The surface this nanobody covers on its target, a head-tail joining family protein, consists mostly of strands, together with a short loop. Hydrophobic side chains lie among charged ones, most of them acidic.

Target sequence: MSFGKMTAFIDIVEKQLTTDDEGFSIEKDVVIASVRAYREGRHGSEKWANVAVFSTATELFRFRVIPNVTVTTDMKIICGDQEFEITSIENVKGRGMYLEALVQEVTSSG

Starting nanobody sequence: DVQLQESGGGLVQAGGSLRLSCAASGSIDNFLIMGWWRQAPGKEREFVARIANNGDTMLADSVKGRFTISIDSAENTLALQMNRLKPEDTAVYYCFAYLGGSYWGQGTQVTVSS

The predicted pose of the binder on its target:
Amino acid sequence: MSFGKMTAFIDIVEKQLTTDDEGFSIEKDVVIASVRAYREGRHGSEKWANVAVFSTATELFRFRVIPNVTVTTDMKIICGDQEFEITSIENVKGRGMYLEALVQEVTSSG
Amino acid sequence: DVQLQESGGGLVQAGGSLRLSCAASGSIDNFLIMGWWRQAPGKEREFVARIANNGDTMLADSVKGRFTISIDSAENTLALQMNRLKPEDTAVYYCFAYLGGSYWGQGTQVTVSS
């Protein structure tokens, strides 16, 4: 796959354990990495047609493997003002250069 | 409910500087992401800069080296320092924050004359 330019900035978010103002342990979201990504909607290819039958994913993000960061399905992606849950993640072409994340948008009413 | 209020906009000559501030009604340290977007007449709103809660900053290519984003936790404000301003920086600048949802300020006008 060849890209001349990535199309969007994304932030990868991990839930981490921290302490609130009263000393209690709580979970807090933290940005752990930020990269440029190619973004593609659900109806863009034959791959999506097969995924759509069995998945709630609505978007695909493709980005370079991030040094010292392992992206997992319990993380989130923020792109612009949109939040996404990661439903699957895989290494493209098996060379460790790119990841593809299939994601579902977390929508707020309104 | 989070409210954001921008200040510091105005008219400035090309080559000049402005500093925008964004005051937040809640603790600024709680946001996941804070940043600035801008909209010029007849254009879509575009990304300018953002700072994440891990301290990392990201700036649009068109403003790198000229703009700096920062948080002042003591004043509970987000700032955008804009140097070497150009006429193409003319736009309404919006403060943006993300914490479980998106929050936008009302915008402040920046006009750069040649």

All structures and changes in binding here are computed predictions, with nothing measured. Residues are numbered sequentially along each chain, without an antibody numbering scheme. The binder's three recognition loops are CDR1, CDR2 and CDR3. Each variant is made from, and compared with, the template: the best design so far, initially the starting nanobody.

Q: What happens when L32N in CDR1 is combined with Y98M and S102I in CDR3?

A: The combination is predicted to be severely damaging. In the template, binder Leu32 rests against target Val13, Asp29, Val30 and Val31. Binder Tyr98 lies on target Ile78 and hydrogen-bonds to Glu83, while binder Ser102 bonds to the backbone of target Asp81. The variant cannot be placed reliably on the target. A polar asparagine probably suits the valines poorly, but no swap is isolated. The template stays.

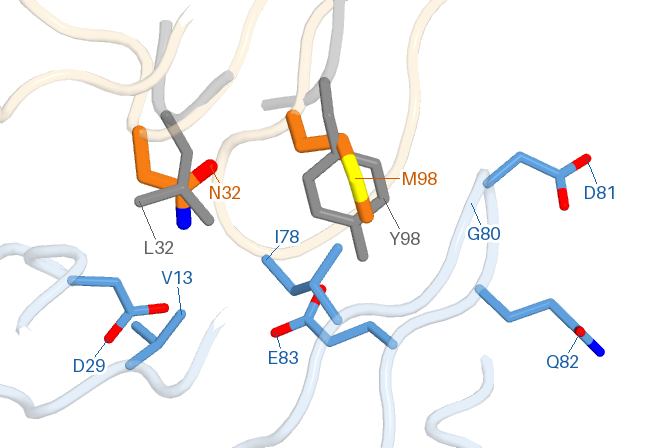
L32N and Y98M near target Val13, Asp29, Ile78 and Glu83, with old side chains in gray, new ones in orange and target residues in blue. Dashes in these pictures mark polar contacts in a single prediction; the text follows the consensus of the predictions, so the two can differ.

Q: How does the binder fare with L32Y in CDR1 plus R50Y and N53Y in CDR2?

A: These swaps are predicted to be highly damaging and are dropped. Binder Arg50 forms a salt bridge with target Asp11 and a hydrogen bond with Ser34, and binder Asn53 bonds to the target backbone at Asp29 and Val31. No dependable complex emerges for the variant. Tyrosine cannot supply arginine's charge, and the added rings may also crowd the interface.

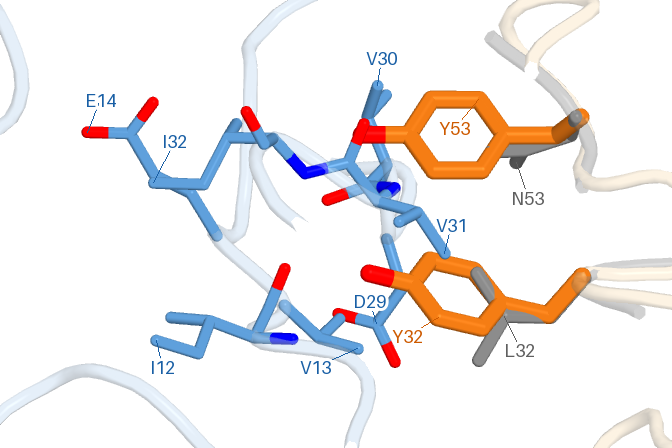
L32Y and N53Y, overlaid on the template's pose, near target Val13, Asp29, Val30 and Val31.

Q: What is the effect of N53A with Y98F?

A: The pair is predicted to be tolerated, with no clear change, so the template stands. Binder Ala53 gives up the bonds to the target backbone, and Phe98 still lies against target Ile78 and Glu83 but lacks the hydroxyl that bonds to the latter. Binder Asn54 and Ser102 also lose their hydrogen bonds, while framework Trp104 gains one to target Asp81. The lost bonds may be worth little, or the new one may offset them.

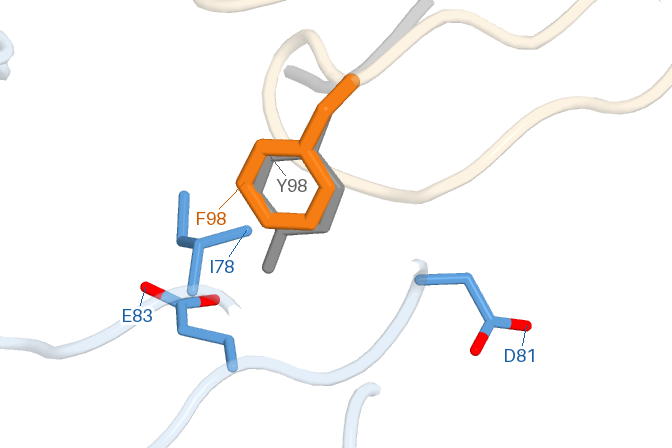
Y98F beside target Ile78, Asp81 and Glu83.

Q: What follows from R50N, N54W and Y98L together?

A: A strongly damaging effect is predicted, and none is kept. The swaps remove the charge facing target Asp11, put a bulky ring where binder Asn54 bonds to the backbone of target Val31, and take away the hydroxyl that reaches target Glu83. The variant's position is too uncertain for new contacts to be read, and any of these changes could contribute.

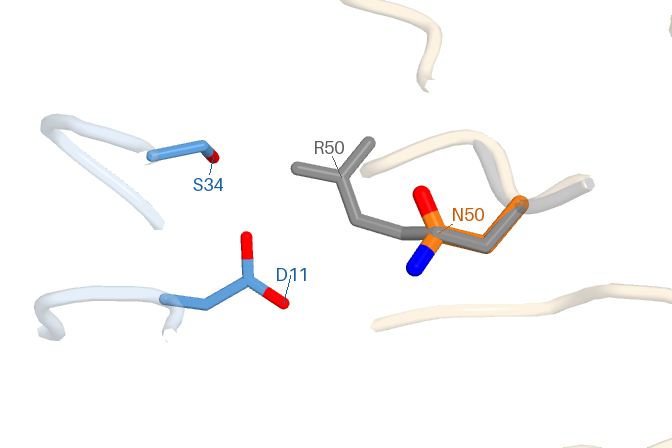
R50N, overlaid on the template's pose, with target Asp11 and Ser34.

Q: What does S102Y do on its own?

A: This swap is predicted to be very damaging, so serine stays. The small binder Ser102 hydrogen-bonds to the backbone of Asp81 in the target's loop, whereas the tyrosine variant finds no convincing placement. A rigid aromatic ring may be hard to fit beside that loop.

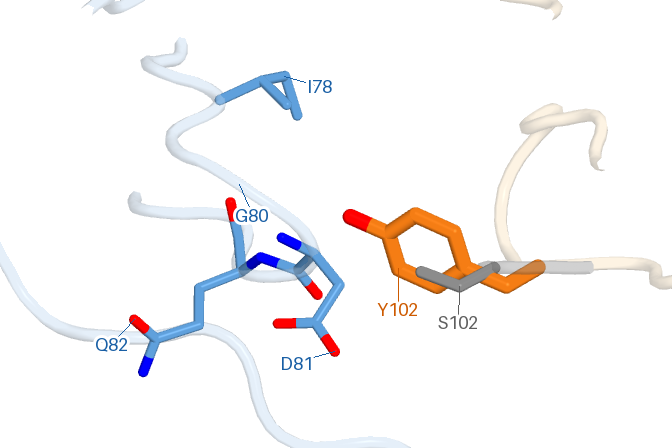
S102Y near target Ile78, Gly80, Asp81 and Gln82.

Q: How does L32Y paired with Y98F compare with the template?

A: It is predicted to be damaging and is set aside. Binder Tyr32 keeps contact with target Asp29 but loses the valines that leucine covers. Binder Phe98 lies against target Ile78, Asp81 and Glu83, without the hydrogen bond. Since Y98F is tolerated alongside N53A, the lost hydrophobic fit at position 32 is the likelier cause.

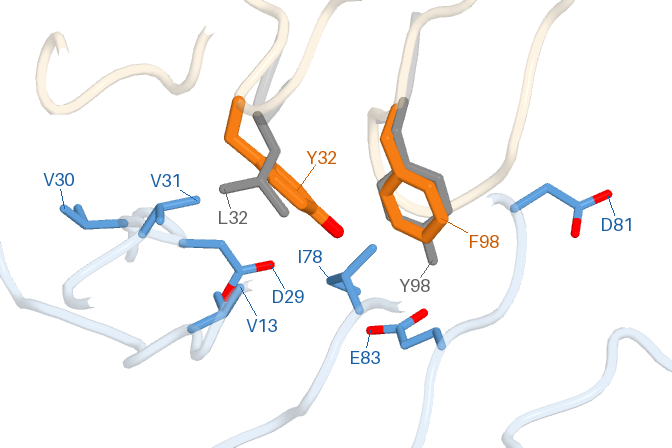
L32Y and Y98F with target Val13, Asp29, Val30, Val31, Ile78 and Glu83.

Q: What about L32N, R50L and M58L?

A: Together they are predicted to be severely damaging, leaving the template unchanged. Binder Met58, in CDR2, sits against target Phe9 and Ser34, and leucine is a fairly conservative replacement. The other swaps put a polar group opposite the target's valines and a nonpolar one opposite its Asp11. Those mismatches are plausible causes, though there is no trustworthy complex to confirm them.

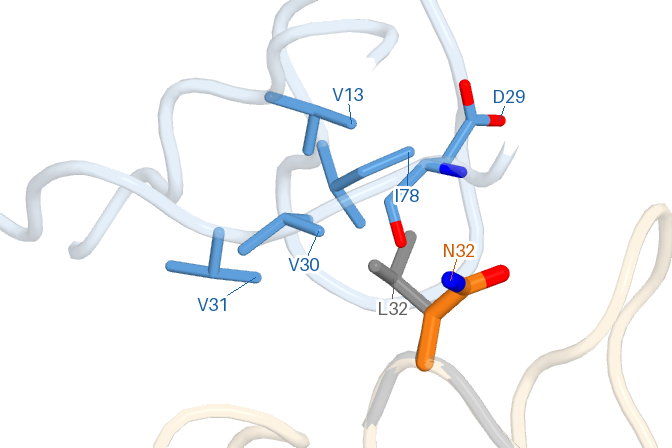
L32N, overlaid on the template's pose, near target Val13, Asp29, Val30, Val31 and Ile78.

Q: What comes of M34I in CDR1?

A: The swap is predicted to be advantageous, and this variant becomes the template. Neither methionine nor isoleucine at binder position 34 touches the target consistently, so contacts do not explain the gain. The branched side chain might help support the loop carrying binder Leu32 and Ile33.

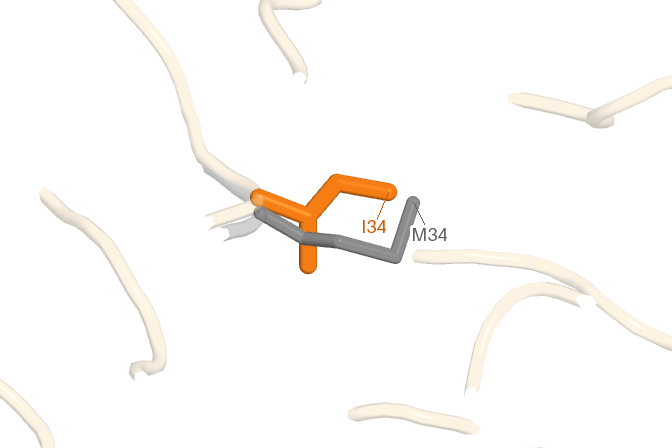
M34I, with no target residue close enough to be drawn.

Q: How does the design respond to S102K?

A: Lysine is predicted to be tolerated, with no clear gain, and is not adopted here. It keeps the hydrogen bond to the backbone of target Asp81 but loses the close packing that serine has with that residue in this template. Its flexibility may let it fit where tyrosine apparently cannot.

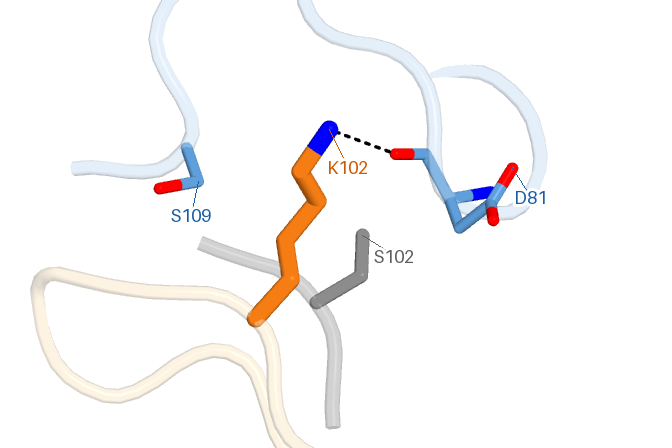
S102K with target Asp81 and Ser109.

Q: What results from L32I and N54I?

A: The pair is predicted to be highly damaging and is discarded. Binder Ile32 retains only target Asp29, losing the valines. Binder Ile54 merely grazes target Val30 and Val31, without asparagine's bond to the backbone. A new contact between binder Ile33 and target Val31 does not make up for this. Shape may matter at position 32 as well as hydrophobicity, although the swaps cannot be separated.

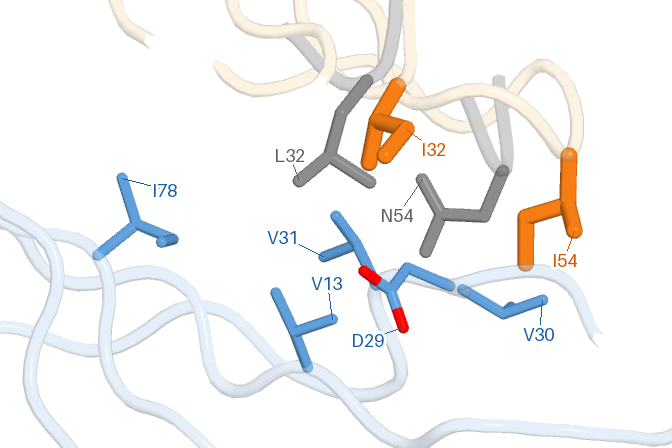
L32I and N54I near target Val13, Asp29, Val30 and Val31.

Q: What does R50T alone do?

A: Threonine is predicted to be severely damaging, so Arg50 remains. The short, neutral side chain cannot reproduce the salt bridge to target Asp11 and probably cannot reach Ser34, and the variant has no reliable placement. This single swap suggests that losing the arginine could be enough to explain the earlier combinations that replace it.

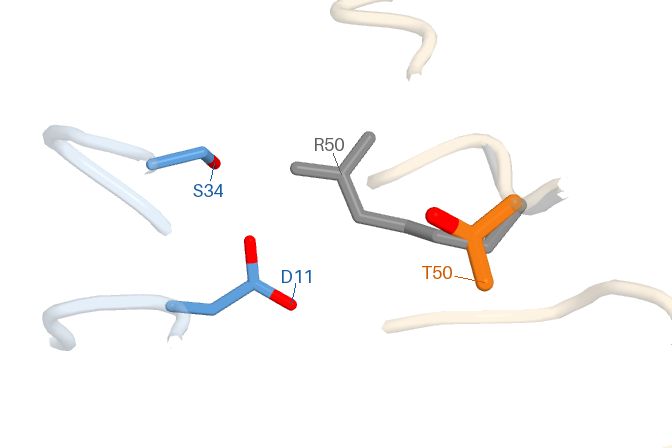
R50T, overlaid on the template's pose, beside target Asp11 and Ser34.

Q: How do I33Y and N53Q fare together?

A: The prediction is again strongly damaging, and the template holds. Binder Ile33 nestles against target Asp11 and Ile78, while binder Asn53 bonds to the target backbone at Asp29 and Val31. The variant's arrangement is uncertain. Tyrosine may be too bulky or glutamine too long; the earlier tolerance of Ala53 says little about a larger residue there.

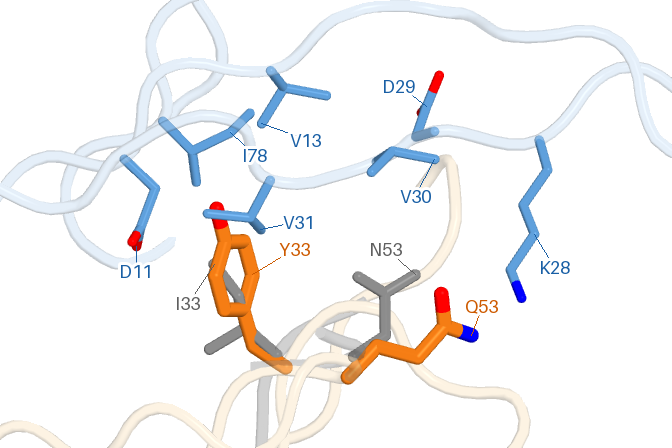
I33Y and N53Q near target Asp11, Asp29, Val31 and Ile78.

Q: What is the outcome of D56S and M58I in CDR2 with L99H in CDR3?

A: This set is predicted to be advantageous, and all three swaps enter the template. Binder Ser56 brushes target Ser34, where aspartate has no lasting contact. Binder Ile58 stays against target Phe9 but leaves Ser34, and position 99 has no steady partner before or after. Removing a negative charge near an acidic surface may help, but the contacts offer no clear explanation and no swap can take sole credit.

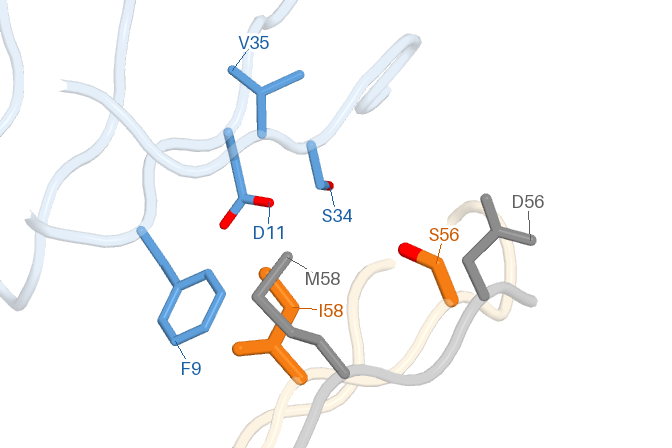
M58I and D56S with target Phe9, Asp11, Ser34 and Val35.

Q: What happens when Y98L accompanies S102K?

A: The two are predicted to be advantageous together and are carried forward. Binder Leu98 keeps hydrophobic contact with target Ile78 while giving up Glu83. Binder Lys102 retains the bond to the backbone of target Asp81 and adds a salt bridge to Glu105. Elsewhere, binder Trp37 gains contact with target Asp81, and binder Ile33 loses target Asp11. The earlier S102K variant lacks this salt bridge, so the smaller Leu98 may help lysine reach, though the template has also changed in between.

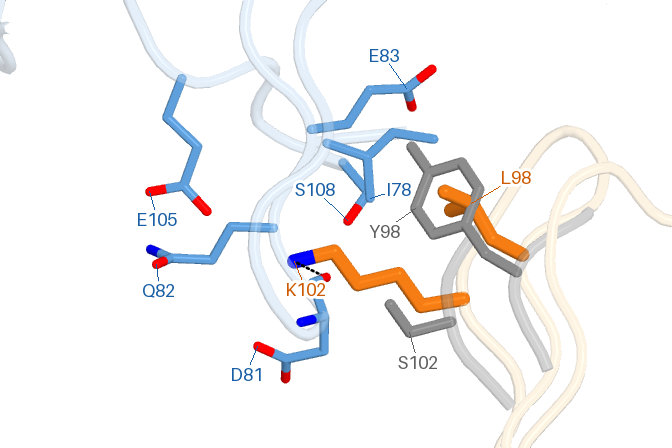
Y98L and S102K with target Ile78, Asp81, Glu83 and Glu105.

Q: What is the effect of R50E?

A: It is predicted to be very damaging, and arginine is retained. Glutamate puts a negative charge where binder Arg50 pairs with target Asp11 and bonds to Ser34, and no credible complex results. Repulsion is plausible, but neutral threonine also fares badly, so losing arginine's interactions is the likely common cause.

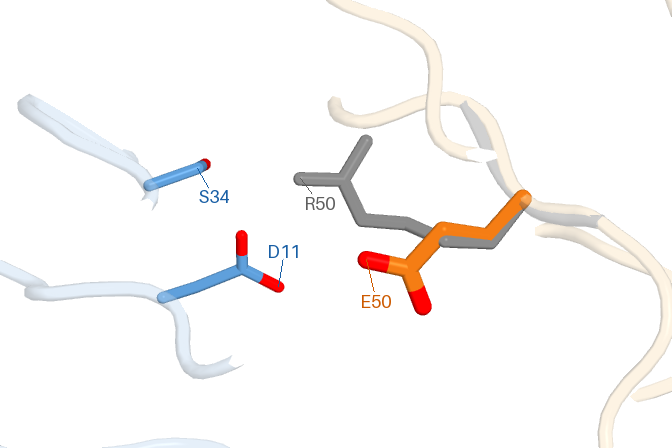
R50E, overlaid on the template's pose, near target Asp11 and Ser34.

Q: How does L59K in CDR2 turn out?

A: The swap is predicted to be tolerated but neutral, so the template keeps leucine. Either side chain only skims target Phe9, which may be why the change matters little. Binder Lys64 no longer sits near the like-charged target Arg36, but that brings no evident benefit.

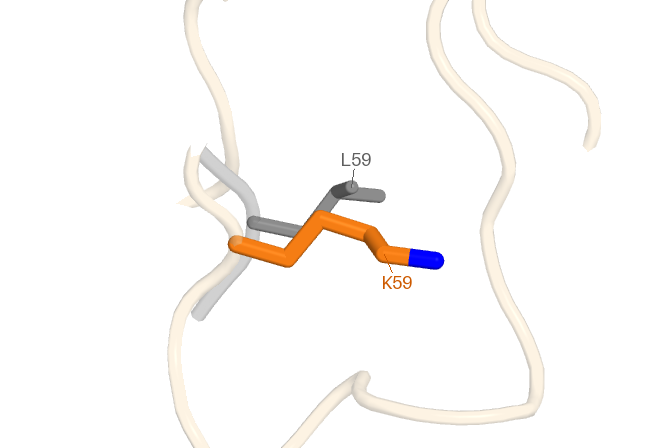
L59K, with no target residue near enough to be shown.

The best design overall carries M34I, D56S, M58I, Y98L, L99H and S102K. It is predicted to be far better than the starting nanobody, and its interface is modelled with confidence.

Final sequence: DVQLQESGGGLVQAGGSLRLSCAASGSIDNFLIIGWWRQAPGKEREFVARIANNGSTILADSVKGRFTISIDSAENTLALQMNRLKPEDTAVYYCFALHGGKYWGQGTQVTVSS

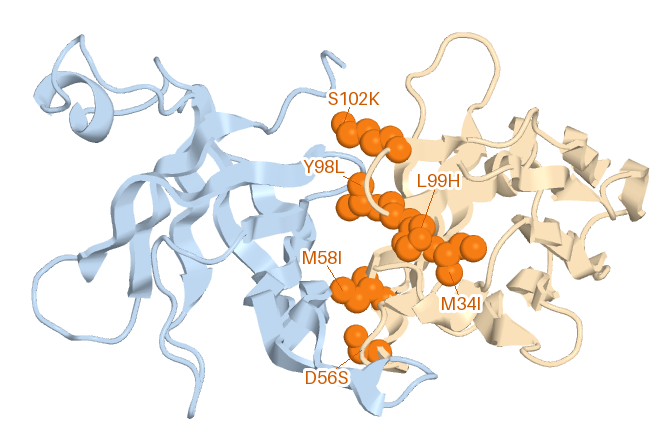
The whole final complex, with the target in pale blue, the binder in pale orange and side chains that differ from the start as orange spheres.

The predictions favor, most clearly, arginine at binder position 50 to meet target Asp11 and Ser34. They also favor leucine at 32 against the target's Val13, Val30 and Val31, although that evidence comes from combined swaps. Aliphatic binder residues at 33 and 98 cover target Ile78, and another at 58 covers target Phe9. Binder Lys102, in the company of Leu98, links the backbone of target Asp81 with Glu105. Binder Asn53 and Asn54 bond to the target backbone, though one variant loses those bonds at no clear cost. Away from direct contact, isoleucine is preferred to methionine at binder position 34.

The changes to avoid, on these predictions, are replacing binder Arg50 and putting tyrosine at 102. Less certainly, the same goes for polar, aromatic or differently branched residues at 32, and for bulkier side chains at 33, 53 and 54.